# Residue replacements in a nanobody directed at an EndoU domain-containing protein

The target was an EndoU domain-containing protein from Gammaproteobacteria.

Target sequence: MDPWGLFGCGPQAKQHILYGDSTGGGHMHPGMPGKTTFPVSWDAKKIISEVDDILNSPSTTWFAQKGNGGAFTKSGDVATWGAWEIRDGVQIRVVYQPGIGRVVTAFPDSGPIPTLSRAK

Starting nanobody, numbered sequentially rather than by an antibody scheme: QVQLVESGGGLVQAGGSLRLSCAASGRTFSFDLMGWFRQAQGKEREFVATIDWSDGKTYYTNSVKGRFTISRDDATNTVYLQMNSLKPEDTAIYYCAAIVIRVKGRGRYLPIRHYWGQGTQVTVSS

Modelled complex:
């Protein structure tokens, strides 16, 4: 646990990602029903460290999910960004709210990565 | 590199006021959002207030609206948090933060960097 409160998964994000809660989640093996799961060899520490590394890496490419690329929408709602990054053969999707520094969730996502062919 | 240095924290009685400052420095200094987060002992870090550097728009968490005001001084690359009508529940370490977005509007490529200060303690006694 990082006692400094810096960018990274907080306790609620860790619970959601690893074990799940009333809103979903539960991606650590064996996983909640219907959820993609990280490899069985990945324990809680490994999963969270990879998610936090994606969040803090200068090479991570972020895509606007809610909003048009700022930290807040025009209406003042918190924007949501997504990243798709491969770590040790696993494509991980991280969902992040930069305006308030909050990781919403992260999970293995083998779906297509967004491309520039759909933007400008 | 961007460095953030907070000041202005301290002990104050309930109902009192404090003004926090956060000076940003660095050789190639540019950011899109700057603001304040806080962390009370045993709790998660929470958003307090931010200012969008491009247009000066401000955003506040509900519990501080009407009591806290964020402002900026472009000449000194400094952001301020004026905290009025302080309550014991405002007691926390207050962190300055900056978010730099290198490339905008491309849809796929939004490189981002996060910078944090070291924090300044605010203690509000009853």

All structures and binding changes described here came from computational assessment of predicted interfaces, and none was measured.

## 1. Y59G

With Y59G, in the binder's CDR2, the predicted interaction was undermined. The replacement removed an aromatic side chain and made the backbone more flexible. Neither the starting design nor the variant could be placed reliably on the target, so no particular contact could explain the decline. The starting design remained the current lead.

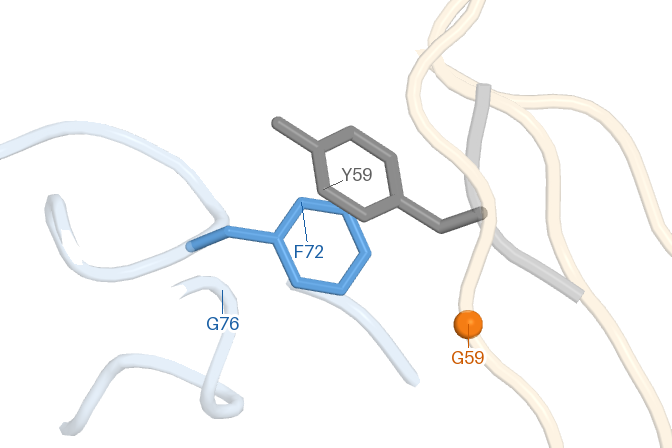
Binder replacement Y59G is shown with target F72 and G76, with the old side chain in gray, the new one in orange and target residues in blue, as in all close-ups. These views use one predicted model apiece and draw its polar contacts as dashes; only those that persist from model to model count as bonds in the text.

## 2. L33N, T50I and L110S

This step combined L33N in CDR1, T50I in CDR2 and L110S in CDR3, and the prediction was reduced binding. The binder's leucines gave way to small polar residues, while its threonine became hydrophobic. The binding geometry was uncertain both before and after, leaving the loss unexplained, and the set was discarded.

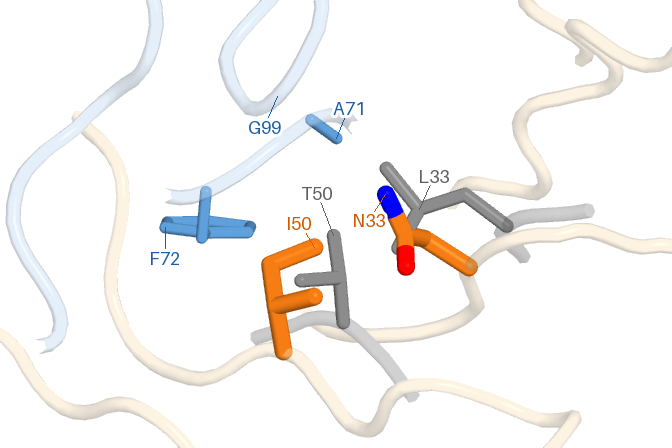
Binder replacements L33N and T50I are shown with target A71, F72 and G99.

## 3. Y59D, Y109N and L110V

With Y59D in CDR2 and Y109N and L110V in CDR3, the binder was expected to bind the target less well. All three reduced side-chain bulk, and the aspartate added a negative charge. Again no dependable complex emerged, and no single replacement could be held responsible. The current lead was unchanged.

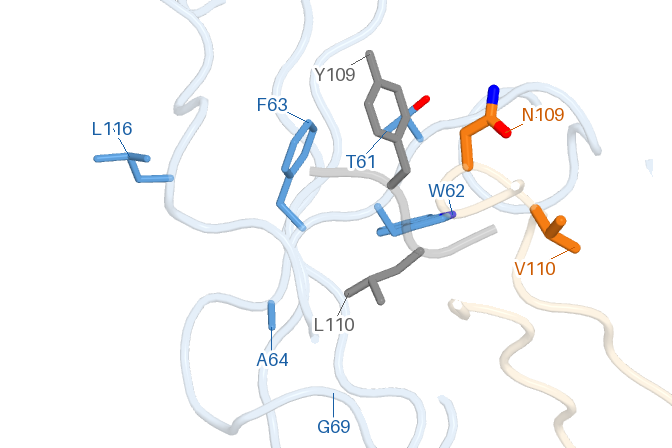
Binder replacements Y109N and L110V are shown with target T61, W62, F63, A64, G69 and L116.

## 4. G107A

The model indicated that G107A, in CDR3, strengthened the interface. The binder could now be placed on the target, although the new methyl group only grazed target L116. So marginal a contact hardly explained the gain. Alanine permits fewer backbone conformations than glycine, and it may have steadied the long loop in a useful shape. This variant became the current lead.

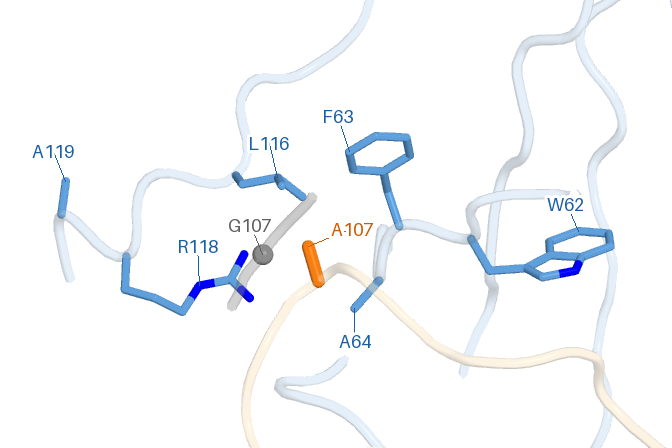
Binder replacement G107A is shown with target W62, F63, A64, L116, R118 and A119.

## 5. L33Y

Relative to the current lead, L33Y in CDR1 seemed to favor complex formation in the model. The leucine had rested against target A71 and G99. The tyrosine lay against A71 and F72 and formed a hydrogen bond to the A71 backbone. An aromatic ring bearing a hydroxyl plausibly suited this target loop, which offered both nonpolar surface and an accessible backbone.

The binder also shifted. Its F47 met target F72, and its H114 settled against target P98 with a hydrogen bond to that residue's backbone, while its W116 lost contact with target L6. Part of the benefit may therefore have come from repositioning. L33Y was carried forward.

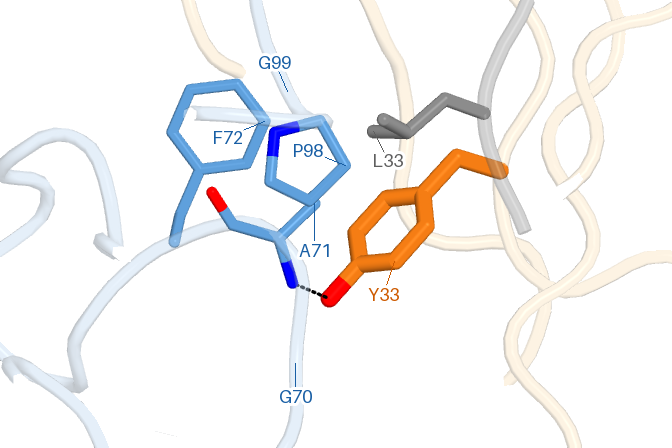
Binder replacement L33Y is shown with target G70, A71, F72, P98 and G99.

## 6. Y59N, R106H and Y109R

With Y59N in CDR2 and R106H and Y109R in CDR3, the predicted interaction was severely undermined. In the current lead, binder Y59 had lain against target F72 and G76, binder R106 had brushed target L116, and binder Y109 had been hydrogen-bonded backbone to backbone with target W62. The variant had no reliable placement at all. Exchanging interface aromatics for polar or charged residues was a plausible cause, but the individual effects could not be separated. The set was dropped.

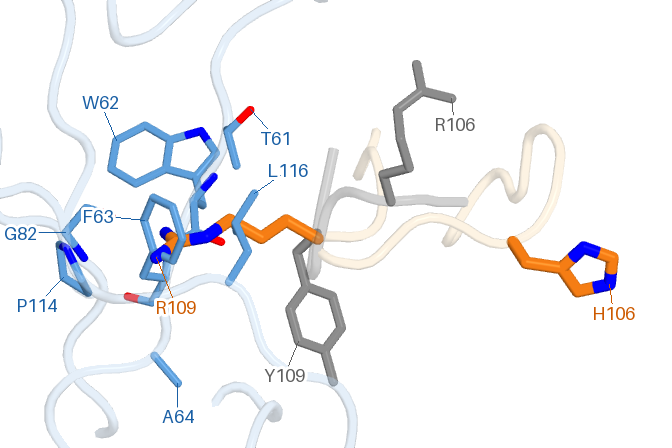
Binder replacements Y109R and R106H, laid onto the earlier design's pose, are shown with target T61, W62, F63, A64 and L116.

## 7. R108W

For R108W, in CDR3, the prediction was essentially no change in binding. The arginine had made only glancing contact with target W62, F63, L116, S117 and A119, and the tryptophan was similarly loose beside L116 and R118. Binder Y109 gained contact with target L116, to no evident benefit. Neither side chain at position 108 appeared to be firmly engaged, and arginine was retained.

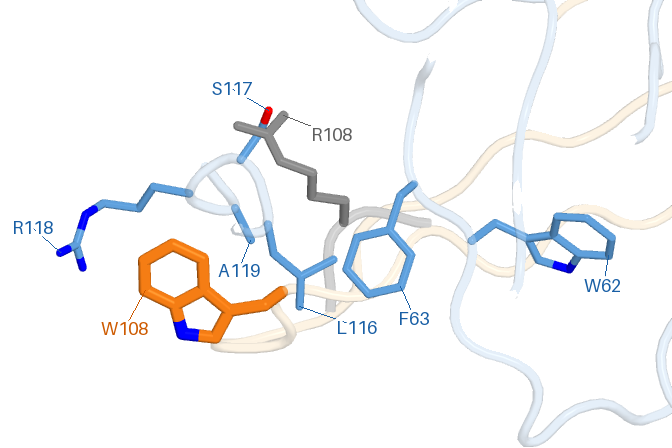
Binder replacement R108W is shown with target W62, F63, L116, S117, R118 and A119.

## 8. P111T

With P111T in place in CDR3, the binder was predicted to bind the target far better. The proline had only skimmed target P58, and the threonine remained in light contact with P58, T60, W62 and W81. The neighboring binder L110, however, gained packing against target A64 and G69. Elsewhere, binder E44 lost a hydrogen bond to the backbone of target Q12, and binder F47 and I101 drew away from target F72 and A71, respectively.

The threonine's own contacts did not account for so large a gain. Proline restricts the backbone and lacks an amide hydrogen, so its removal may have let CDR3 lie more comfortably along the target strand containing W62 and A64. Consistent with a rearranged loop, the backbone bond to W62 now came from binder residue 110 rather than 109. P111T joined the current lead.

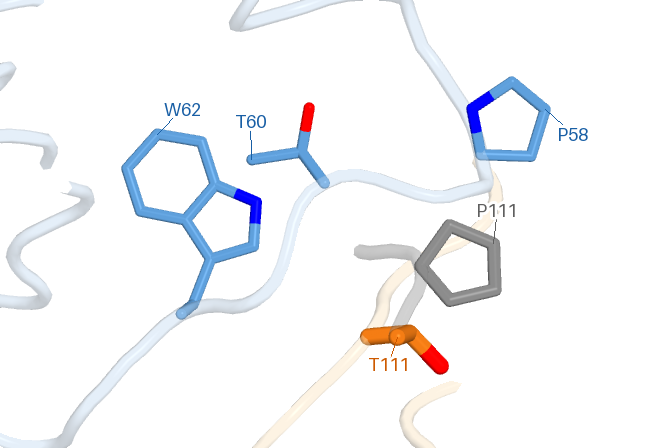
Binder replacement P111T is shown with target P58, T60 and W62.

## 9. I99L, Y109L and L110A

The model indicated that I99L, Y109L and L110A, all in CDR3, together strengthened the interface. Binder I99 had been only marginally in touch with target A71 and P98, whereas L99 sat firmly against P98. Binder L109 kept the tyrosine's contacts with target T61 and F63 and added L116. Binder A110 gave up the leucine's packing with target W62, A64 and G69, but preserved the contact with W81 and the backbone bond to W62.

In addition, binder R108 formed a backbone bond with target A64, binder I112 met target W62, and binder I101 regained target A71, although binder Y59 lost target G76. Smaller side chains may have allowed closer pairing with the target strand, but no replacement could be credited alone. All three were carried forward.

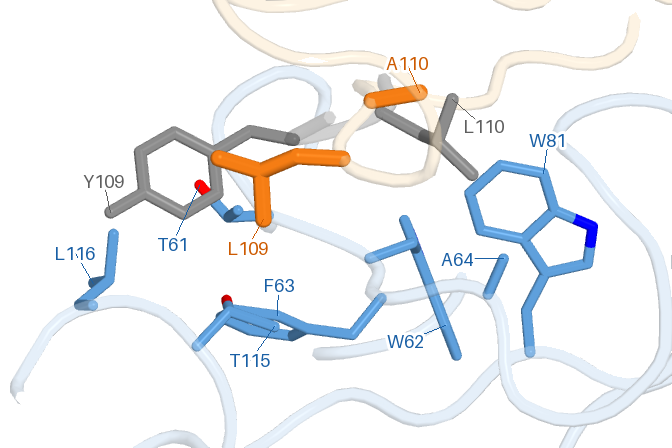
Binder replacements L110A and Y109L are shown with target T61, W62, F63, A64, W81 and L116.

## 10. R108W in the new background

Relative to the current lead, R108W seemed to leave predicted complex formation unaffected. By now the binder's arginine lay against target A64 and N68, with hydrogen bonds to N68 and the backbone of G67. Tryptophan surrendered these and leaned on target A119 instead, but kept the backbone pairing with A64. This suggested that the main chain mattered more here than the side chain. The replacement was not adopted.

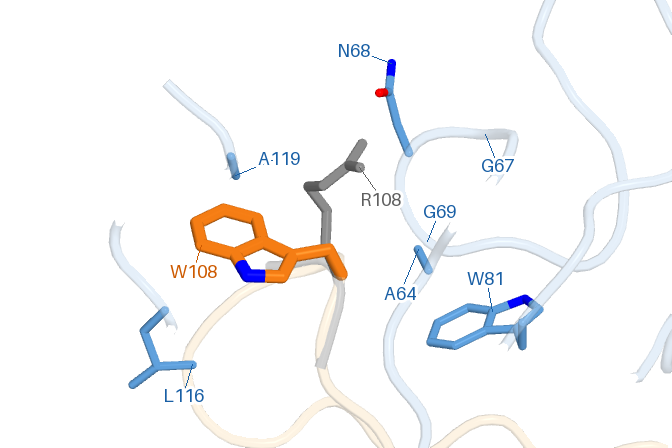
Binder replacement R108W is shown with target A64, G67, N68 and A119.

## 11. L99Y

With L99Y, in CDR3, the predicted interaction was undermined. The tyrosine maintained the leucine's contact with target P98, reached G99 and hydrogen-bonded to its backbone. Binder K57 also gained a bond to the backbone of target K74. These added contacts did not explain the decline, though the larger, more polar side chain may have been awkward to bury. Leucine was kept.

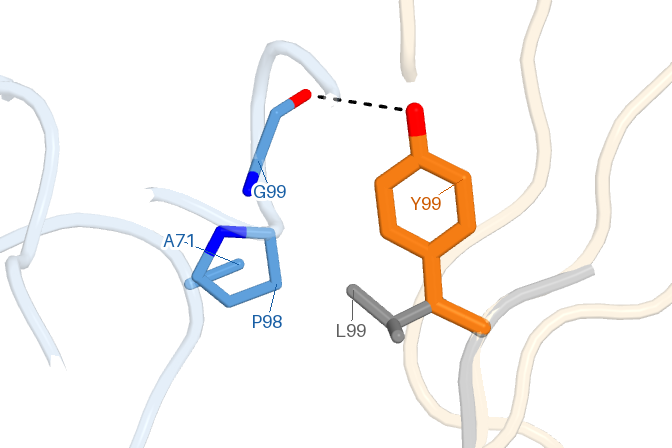
Binder replacement L99Y is shown with target A71, P98 and G99.

## 12. R108S

For R108S, the prediction was binding at about the same level. Serine lost the arginine's side-chain interactions with target A64, G67 and N68, while the backbone bond to A64 persisted. Elsewhere, binder R45 and Y95 met target W4, and binder K57 bonded to the backbone of target K74. These gains may have offset a loss, but the result also fitted a dispensable side chain. The current lead stood.

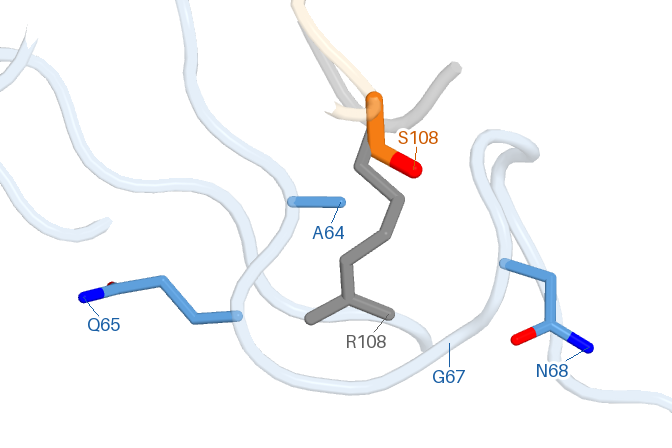
Binder replacement R108S is shown with target A64, Q65, G67 and N68.

## 13. R108L

With R108L in place, the binder was expected to bind about equally well. Leucine reproduced the arginine's packing against target A64 and N68 and kept the backbone bond, but could not hydrogen-bond through its side chain. Charged, aromatic, small polar and aliphatic residues had thus performed alike, perhaps because the arginine's polar contacts offered little advantage over contact with water. Arginine remained.

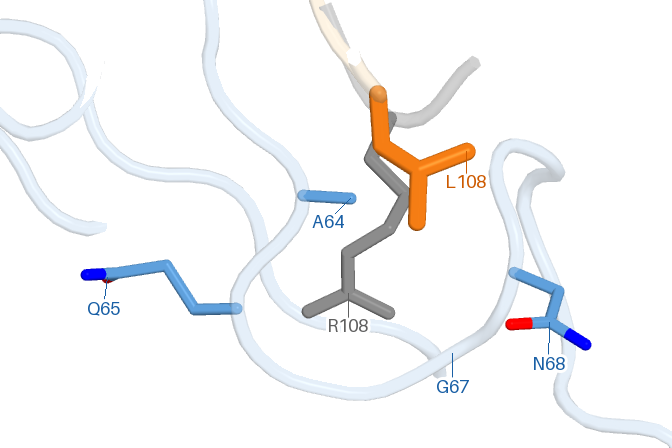
Binder replacement R108L is shown with target A64, Q65, G67 and N68.

## 14. I101S

The model indicated that I101S, in CDR3, greatly weakened the interface. The isoleucine had nestled against target G70, A71 and W81, and with serine the binder could no longer be positioned with confidence. A branched hydrophobic side chain probably filled the space between the glycine-rich loop and the tryptophan ring, which a small hydroxyl-bearing residue could not do. Because the replacement was made alone, it strongly suggested that I101 was an anchor. It was rejected.

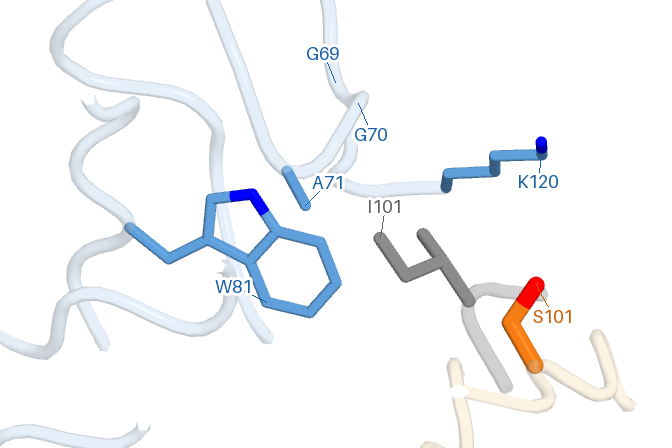
Binder replacement I101S is shown with target G69, G70, A71 and W81.

## 15. L99P

Relative to the current lead, L99P seemed to disfavor complex formation in the model. The leucine's firm contact with target P98 dwindled to a light touch, and renewed contact between binder Y59 and target G76 did not compensate. Proline has less reach and may also have distorted the base of CDR3. Together with L99Y, this suggested a preference for a flexible aliphatic residue of intermediate size. Leucine was again retained.

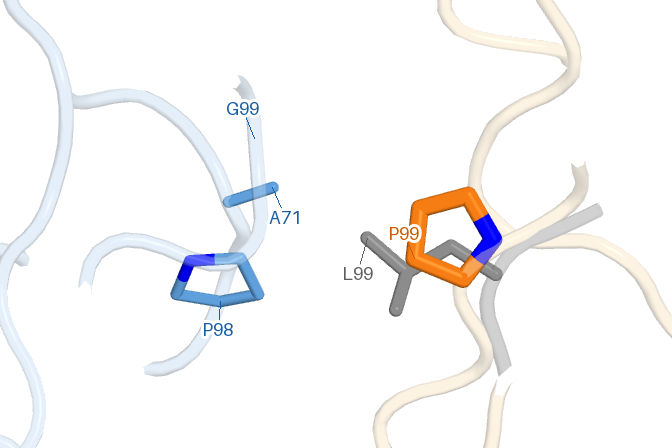
Binder replacement L99P is shown with target A71, P98 and G99.

## 16. K57L, L99F and H114M

With K57L in CDR2 and L99F and H114M in CDR3, the predicted interaction was severely undermined. Binder K57 had only grazed target K74 and G76, and leucine made no persistent contact. Binder F99 touched target P98 and G99, much as tyrosine had. Binder H114 had fitted against target F7, Y96 and P98 and hydrogen-bonded to Y96, whereas methionine merely brushed D2, Y96 and P98. Binder R113 gained contact with target P58.

Losing the histidine, whose ring can both pack and hydrogen-bond, was the most conspicuous change, but its effect was not isolated and the aromatic at position 99 may have contributed. The set was discarded.

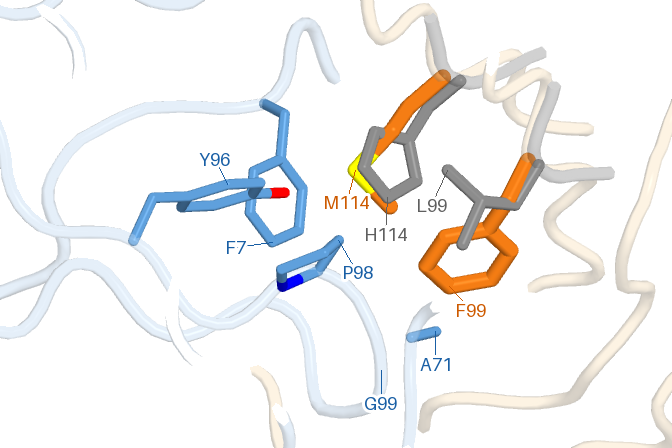
Binder replacements H114M and L99F are shown with target F7, A71, Y96, P98 and G99.

## The resulting design and the target's preferences

The best design was the one obtained in step 9, carrying L33Y, I99L, G107A, Y109L, L110A and P111T. It was predicted to bind far better than the starting nanobody, with a confidently modelled interface.

Final sequence: QVQLVESGGGLVQAGGSLRLSCAASGRTFSFDYMGWFRQAQGKEREFVATIDWSDGKTYYTNSVKGRFTISRDDATNTVYLQMNSLKPEDTAIYYCAALVIRVKGRARLATIRHYWGQGTQVTVSS

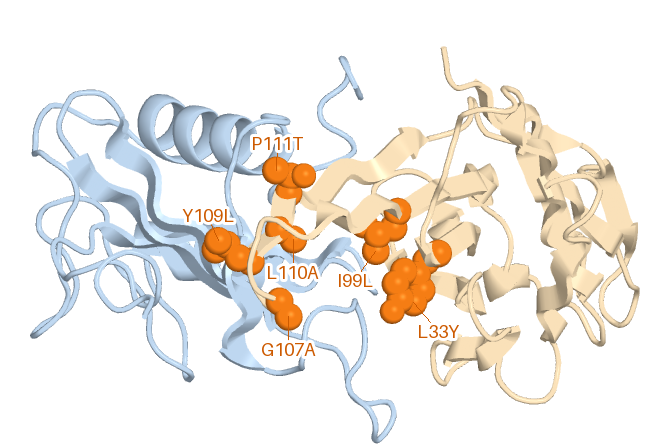
The whole final complex is shown with the target in pale blue, the binder in pale orange and side chains differing from the start as orange spheres.

The predictions favored a CDR3 that paired its backbone with target W62 and A64, through binder positions 110 and 108. Position 108 tolerated every side chain tried. Alanine at 107 and threonine at 111 were preferred to glycine and proline, probably for reasons of loop shape, while leucine at 109 and alanine at 110 were favored as part of a set with L99.

Around this pairing, the modelled interface called mainly for nonpolar side chains: binder I101 against target G70, A71 and W81, binder L99 against target P98, and binder I112 against target W62, W81 and P98. Rings capable of hydrogen bonding appeared to suit binder position 33, where tyrosine engaged target A71 and F72, and, less certainly, position 114, where histidine engaged target F7, Y96 and P98. Binder T50 and Y59 also covered target F72. Framework residues, which were never varied, extended the interface, with binder F37 and F47 at target I100, binder R45 and Y95 at target L6, and binder W116 at target F7.

The predictions argued against a small polar residue at binder position 101, an aromatic or proline at 99, and a return to proline at 111. More tentatively, they discouraged replacing Y59 or H114. Added contacts alone were an unreliable guide to predicted binding.